# Shaping a nanobody against a CopG family regulator

The surface this nanobody covered on its target, a bacterial CopG family transcriptional regulator, was largely helical. An aspartate sat among hydrophobic side chains, with lysines nearby, so a binder had to accommodate greasy patches and both kinds of charge.

Target sequence: MREPKVTVKIPRPLYRKIQQVVEDSGFNSPTDFIVYVLRDLMGEADEEKKPEFTQDELDDVKRKLKNLGYL

Starting nanobody: QVQLVESGGGLVQAGDSLRLACAASGIPFLVNAMGWFRQAPGKEREYIARIKLITGNTYYADSVKGRYTISRDNAKNTAYLQMNSLKPEDTANYYCAAAELLSGYTRVPDYDYWGQGTQVTVSS

Predicted structure:
């Protein structure tokens, strides 16, 4: 039996910034990006990770995330 | 700004234990891990261990697994490296480092912030 997914709510302005980061980034959706970031924060990606992204792609996403902190 | 200051290095004899500390200040939200590297004379800087800041999960290079333990004191914003059963080949300059999220966490370019290092010398 698969565990059901849960729904969380996030502010629309934050979601729009996530959409901008995901656009042209190699992520398939804002949901995939959010899950990837949470797995990275929680450490799960380190155990069975497959390289999904190059260092250049991750560096670009990191740069975009820094910009989300507002100028 | 992030500042990392290592301490606890020194001269010890083979078989001894030593505990390094890395006091961190200015850690931004984007930093996800703290780690330790070492560099012996004439060698490249070598990954040793890391600890994830949110979960406390720890990871070790094969060369030190079973002998070294990384830990963190959240209240002091300090990471520690406990080194046991030290050998002369453990002699190196030991560096504390911190990495932003979405990194590989095992290579020098994965780490964005670095301390100045603390020397550990293990005599026979």
């Amino acid at each position: 039996m698969r565990e059901p997914k849960v729904t969380v709510k996030i502010p629309r302005p934050l979601y729009r910034k996530i959409q901008q980061v995901v656009e042209d980034s190699g992520f398939n959706s804002p949901t995939d990006f959010i899950v990837y970031v949470l797995r990275d924060l929680m450490g799960e990606a380190d155990e069975e990770k497959k390289p999904e992204f190059t260092q250049d792609e991750l560096d670009d996403v990191k740069r975009k995330l820094k910009n989300l902190g507002y100028l | 700004q992030v500042q990392l200051v290592e301490s606890g290095g020194g001269l010890v004899q083979a078989g001894d234990s030593l505990r390094l500390a890395c006091a961190a200040s200015g850690i931004p939200f984007l930093v996800n891990a703290m780690g330790w590297f070492r560099q012996a004379p004439g060698k490249e800087r070598e990954y040793i261990a890391r600890i994830k800041l949110i979960t406390g999960n720890t990871y070790y290079a094969d060369s030190v697994k079973g002998r070294y333990t990384i830990s963190r004191d959240n209240a002091k914003n300090t990471a520690y490296l406990q080194m046991n059963s030290l050998k002369p080949e453990d002699t190196a300059n030991y560096y504390c480092a911190a990495a932003e999220l979405l990194s590989g966490y095992t290579r020098v370019p994965d780490y964005d912030y670095w301390g100045q290092g603390t020397q550990v010398t293990v005599s026979s």

Every structure and binding outcome here was computed, with no laboratory measurement behind it. Residues are numbered sequentially along each chain, not by an antibody scheme.

At the start, all three binding loops converged on target D40, with hydrogen bonds from N32 in CDR1, K52 in CDR2, and Y105 and the L102 backbone in CDR3. Binder E100 and D112 paired with target K66 and K62, respectively. Each variant was made from, and compared with, the best design so far, called the working design.

## Variant 1

P28N, N57S and D112A were predicted to be tolerated, leaving the working design unchanged. Binder position 28 made no steady contact either way, and serine at 57 gave up only a brush with target M42 and G43. Alanine at 112 removed the salt bridge to target K62, suggesting that this pairing was dispensable.

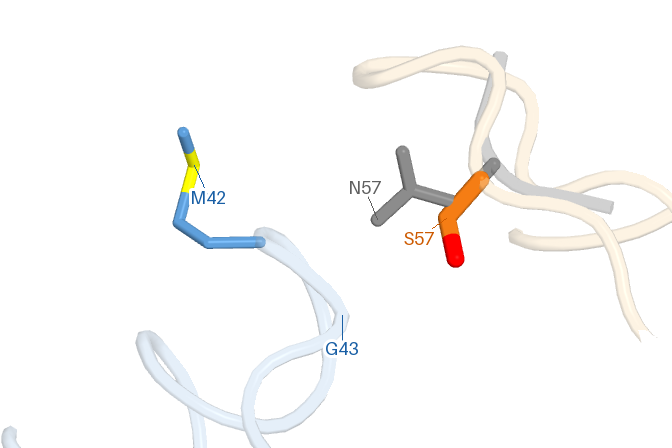
N57S near target M42 and G43, with the old side chain gray, the new one orange and target residues blue. In every panel, a dashed line is a polar contact in that particular model; a bond that most other predictions lack is treated as absent in the text.

## Variant 2

The calculation disfavored N32S with L101N, and both were dropped. Binder N32 had hydrogen-bonded to target D40, and both original residues had rested against target L41. The variant could not be placed reliably, so poorer coverage of that leucine by a shorter serine and a polar asparagine is only a possible explanation.

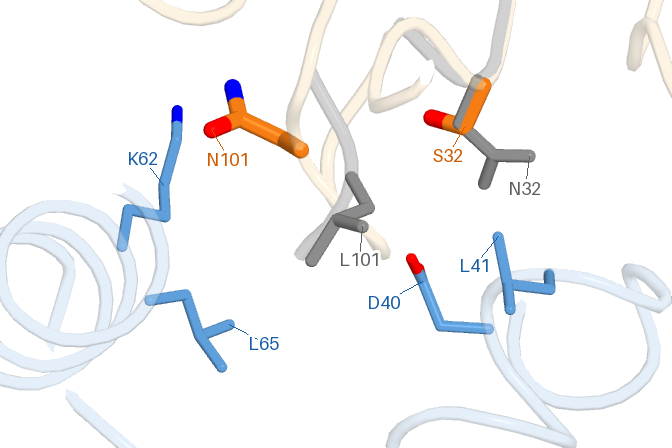
L101N and N32S overlaid on the earlier pose, with target D40, L41, K62 and L65.

## Variant 3

L30H, N32V and G104N were predicted to be advantageous and entered the working design. Two previously idle binder positions found partners: H30 lay against target L71, and N104 hydrogen-bonded to target Q55. Valine at 32 still touched target L41 but lost the hydrogen bonds to D40. The new contacts may have outweighed that loss and some reduced packing by binder L101 and L102.

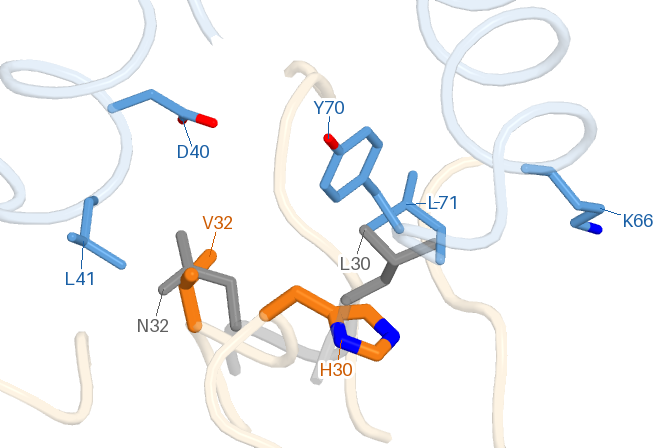
N32V and L30H with target D40, L41, K66, Y70 and L71.

## Variant 4

T55V, N57R and D112N made little predicted difference and were not kept. In CDR2, valine preserved packing against target M42 but lacked threonine's hydroxyl for bonding to its backbone. Arginine exchanged a hydrogen bond to target G43 for glancing contacts, and binder N112 lost the K62 salt bridge. The contacts do not explain why these losses cost so little.

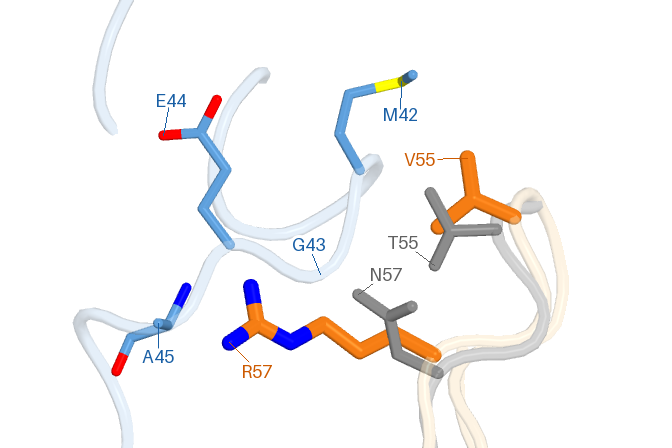
N57R and T55V beside target M42, G43, E44 and A45.

## Variant 5

K52F, T55W and L102Q were predicted to be severely damaging and were discarded. No reliable complex emerged. Binder K52 had formed a salt bridge with target D40, T55 had bonded to the target's M42 backbone, and L102 had nestled against target Y36 and K62. Lost charge, added bulk or a polar replacement for leucine could each have contributed.

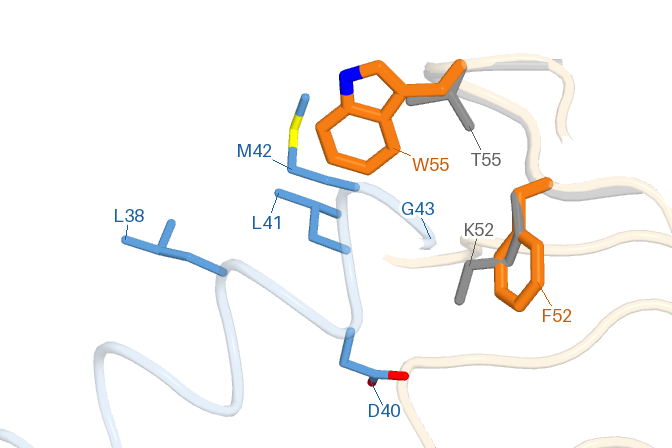
T55W and K52F overlaid on the earlier pose, around target D40, L41, M42 and G43.

## Variant 6

With L101R, L102F and N104D, the nanobody was expected to be a much weaker binder, so the working design stood. Its placement was uncertain. Binder L101 had only grazed the target, whereas L102 had packed against target Y36 and N104 had bonded to target Q55. Two new charges and a rigid ring may have been too much for this stretch of CDR3.

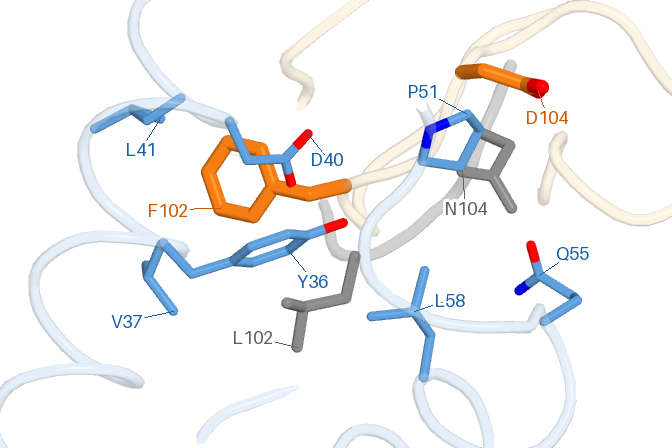
L102F and N104D overlaid on the earlier pose, near target Y36, V37, D40 and Q55.

## Variant 7

V32N, Y105R and D112A were disfavored by the calculation and set aside. Binder N32 regained a hydrogen bond to the target's D40 backbone, while A112 lost the K62 salt bridge. Arginine at 105 paired with target D40 and E47, replacing tyrosine's hydrogen bond and packing at D40. Complementary charge may have been a poor substitute for the ring's fit.

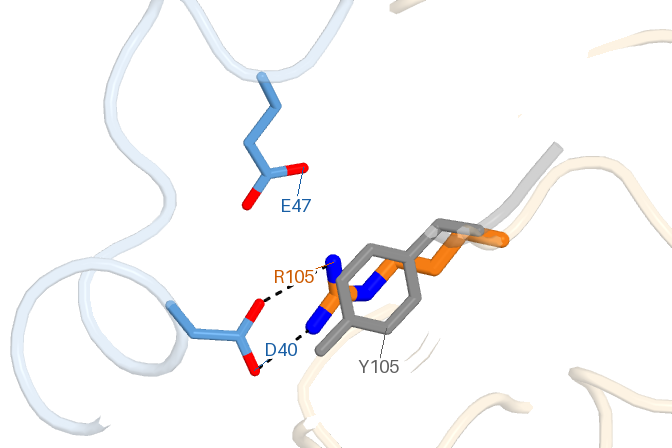
Y105R with target D40 and E47.

## Variant 8

K52R, I54Y and E100F were predicted to be tolerated, without displacing the working design. Arginine preserved lysine's hydrogen bond and salt bridge to target D40, and tyrosine covered target L41 and M42 as isoleucine had. Phenylalanine lay against target K62, K66 and L71, replacing a glutamate that was scarcely engaged in this design. The central chemistry apparently survived.

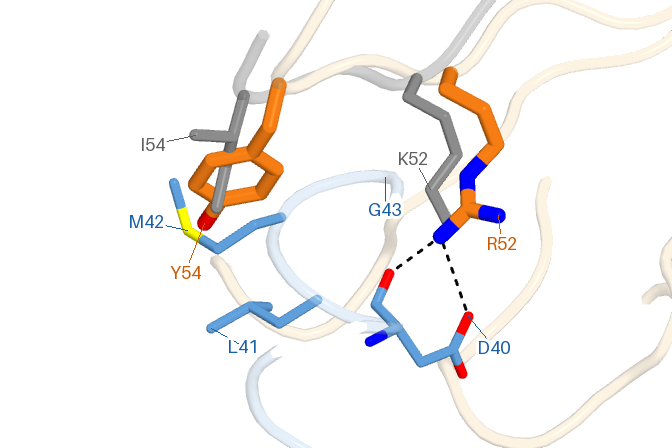
K52R and I54Y beside target D40, L41, M42 and G43.

## Variant 9

V32N, R107K and D112N gave what was expected to be a stronger binder, which became the working design. Binder N32 again hydrogen-bonded to both the backbone and side chain of target D40 while touching L41. The other substitutions gave up contacts with target Q55 and K62. The restored amide is a plausible contributor, though V32N had not been enough in variant 7.

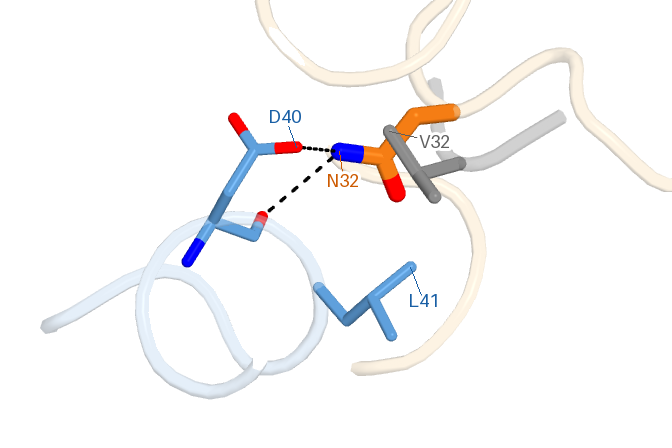
V32N with target D40 and L41.

## Variant 10

The calculation strongly disfavored H30V, K52Q and L102Y, and none was retained. The variant had no dependable binding geometry. Previously, binder H30 had touched target L71, K52 had bonded to the target's D40 backbone, and L102 had fitted among target Y36, V37, D40 and K62. Tyrosine may have crowded that space, although its effect was not isolated.

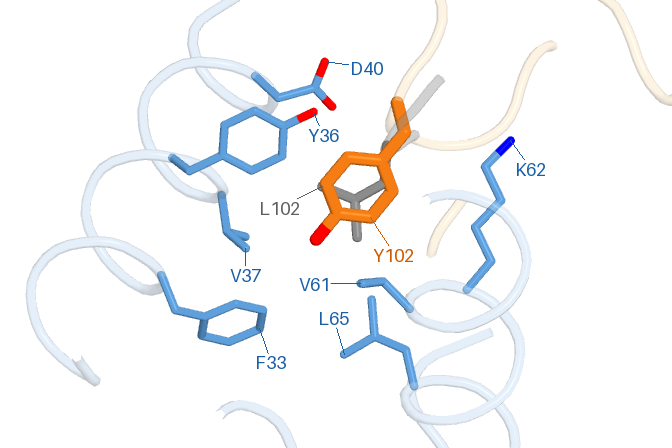
L102Y among target F33, Y36, V37, D40 and K62.

## Variant 11

N57M and E100A were predicted to be damaging and were left behind. Methionine touched target G43 but could not reproduce asparagine's hydrogen bond to its backbone. Binder E100 had by now formed salt bridges with target K62 and K66, and alanine lost both. Unlike the phenylalanine in variant 8, it offered little packing in return, which may explain the difference.

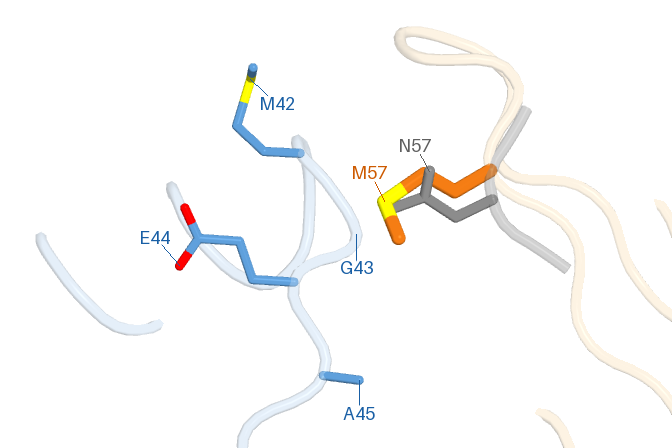
N57M beside target M42, G43, E44 and A45.

## Variant 12

Together, N57R and Y59F were predicted to be advantageous, and both were carried forward. Hydrogen bonds to the target backbone at G43 and E44 gave way to an arginine salt bridge with target E47 and phenylalanine packing against D46 and E47. Binder R50 also gained a salt bridge to target D46. Since variant 4 had included N57R without benefit, arginine's value probably depended on its surroundings.

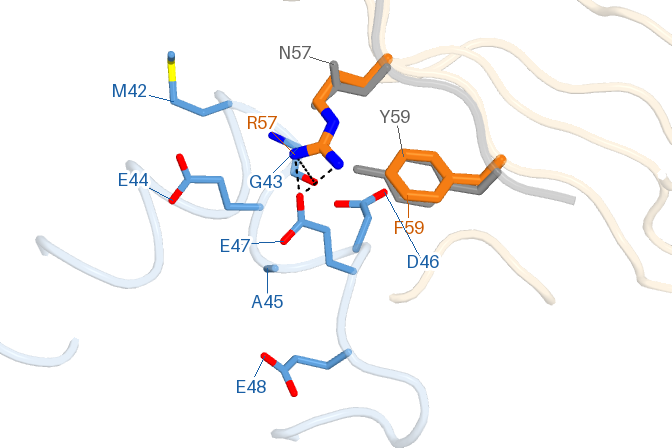
Y59F and N57R along target residues M42 through E48.

## Variant 13

A much weaker binder was expected from I54F, E100F and N104G, so they were rejected. Binder F54 added contact with target M42, but F100 lost both lysine salt bridges without the packing it had found in variant 8. Glycine at 104 kept the backbone bond to target Q55 while losing P51 and F53. The CDR3 losses seem the likelier cause.

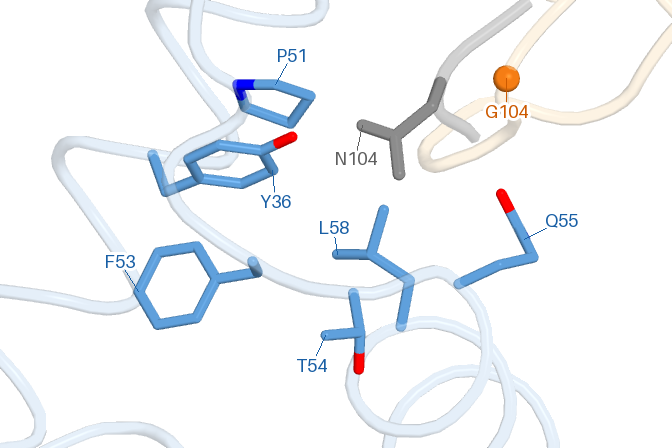
N104G near target P51, F53, T54 and Q55.

## Variant 14

T55D, R57E and L101M were heavily disfavored by the calculation and went no further. No trustworthy pose was found. Binder T55 had bonded to target M42, R57 had paired with target E47, and L101 had touched target L41. Two new carboxylates facing an acidic stretch could have caused repulsion, while methionine's role remained unclear.

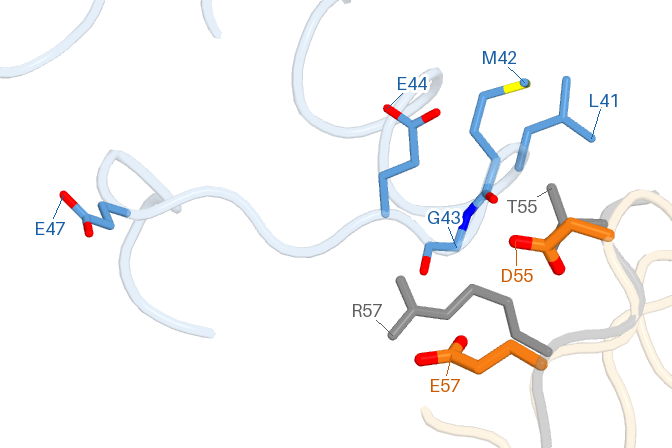
R57E and T55D overlaid on the earlier pose, near target M42, G43, E44 and E47.

## Variant 15

S103N with D110F was predicted to be highly damaging, and the working design held. Locally, little changed: binder position 103 still hydrogen-bonded to target K62, and 110 still touched target Q55. However, binder L102 lost target F33, and N104 lost target P51 and F53. The larger side chains may have disturbed the loop's overall fit.

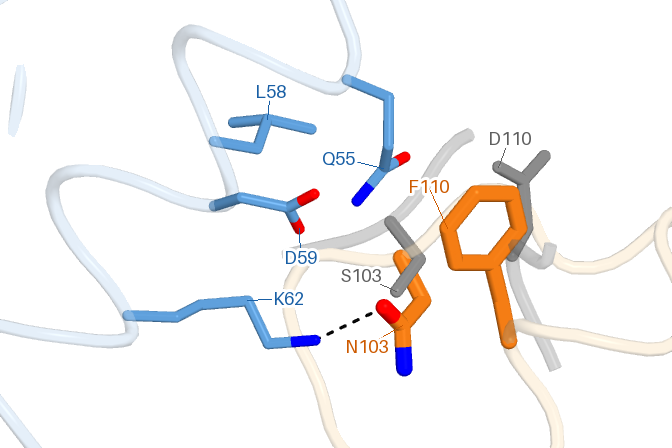
S103N and D110F with target Q55, L58, D59 and K62.

## Variant 16

R57D, N104V and D110Y were expected to weaken binding greatly and were not adopted. Aspartate lost the salt bridge to target E47, and valine kept none of asparagine's contacts with target P51, F53 and Q55. Tyrosine still touched Q55. Binder K52 also lost its pairing with target D46, suggesting that both CDR2 and CDR3 had loosened.

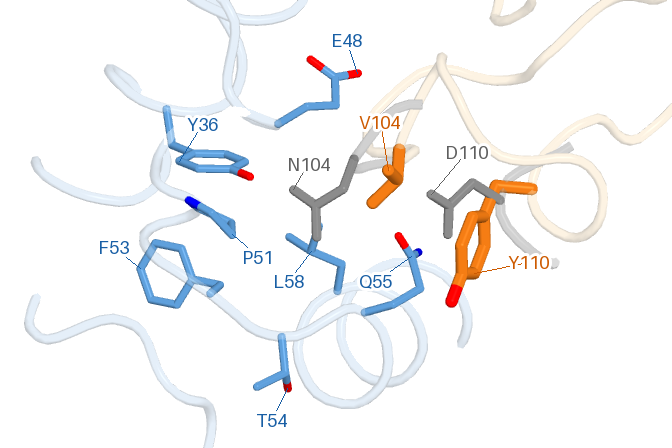
N104V and D110Y near target P51, F53, Q55 and L58.

## Variant 17

For K52Y, T55F and Y105A, the predicted damage was large, and all were discarded. The nanobody could not be positioned with confidence. Binder K52 and Y105 had both engaged target D40 and D46, while T55 had bonded to the target's M42 backbone. Removing the positive charge, the small hydroxyl side chain and the ring at 105 plausibly dismantled that network.

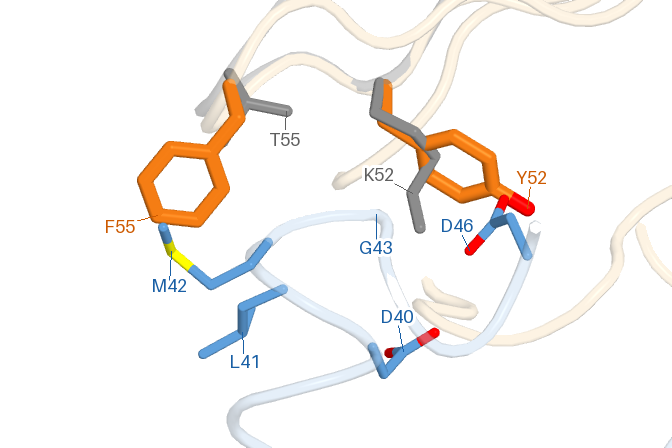
K52Y and T55F overlaid on the earlier pose, with target D40, M42, G43 and D46.

## Variant 18

The calculation sharply disfavored E100D, L101F and D110E, leaving the working design in place. Aspartate at 100 kept its charge but lost both lysine partners, perhaps for lack of reach. Binder F101 extended its packing from target L41 to L65 and L71. Binder E110, still beside target Q55, paired with K62 but approached the target's negatively charged D59. As in variant 15, contacts with target F33, P51 and F53 disappeared.

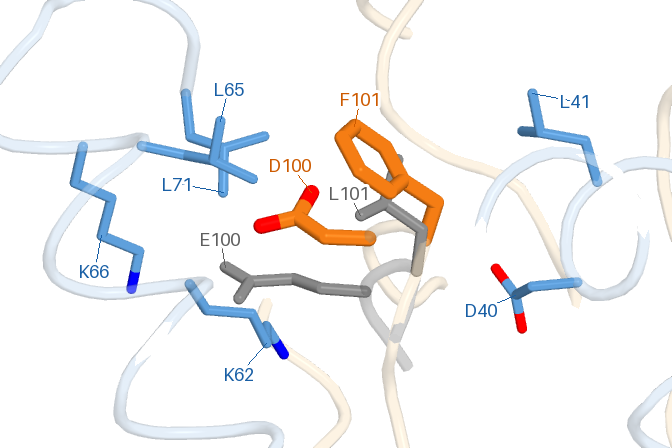
L101F and E100D with target L41, K62, L65, K66 and L71.

## What this target wants from a binder

Variant 12 was the best overall, with a confidently modelled interface and far better predicted binding than the start. It carried L30H, N57R, Y59F, G104N, R107K and D112N.

Final nanobody: QVQLVESGGGLVQAGDSLRLACAASGIPFHVNAMGWFRQAPGKEREYIARIKLITGRTFYADSVKGRYTISRDNAKNTAYLQMNSLKPEDTANYYCAAAELLSNYTKVPDYNYWGQGTQVTVSS

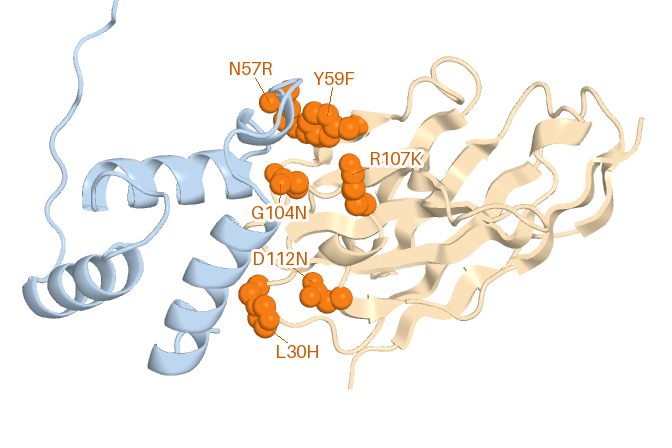
The final complex, with the target pale blue, the binder pale orange and side chains that differ from the start as orange spheres.

Because substitutions came in groups, preferences at single positions remain inferences. The predictions favored surrounding target D40 with an amide at binder position 32, a positive residue at 52, leucine at 102 and tyrosine at 105. Binder I54 and L101 covered target L41, H30 reached target L71, and a compact side chain at 55 suited target M42.

Further out, the predictions favored binder R57 with F59 against target D46 and E47, glutamate at 100 to reach target K62 and K66, and asparagine at 104 beside target P51, F53 and Q55. A charge at binder position 112 appeared unnecessary.

They argued against acidic residues at binder positions 55 and 57, aromatic rings at 52, 55 or 102, and larger residues at 110, especially in combinations that cost CDR3 its existing contacts.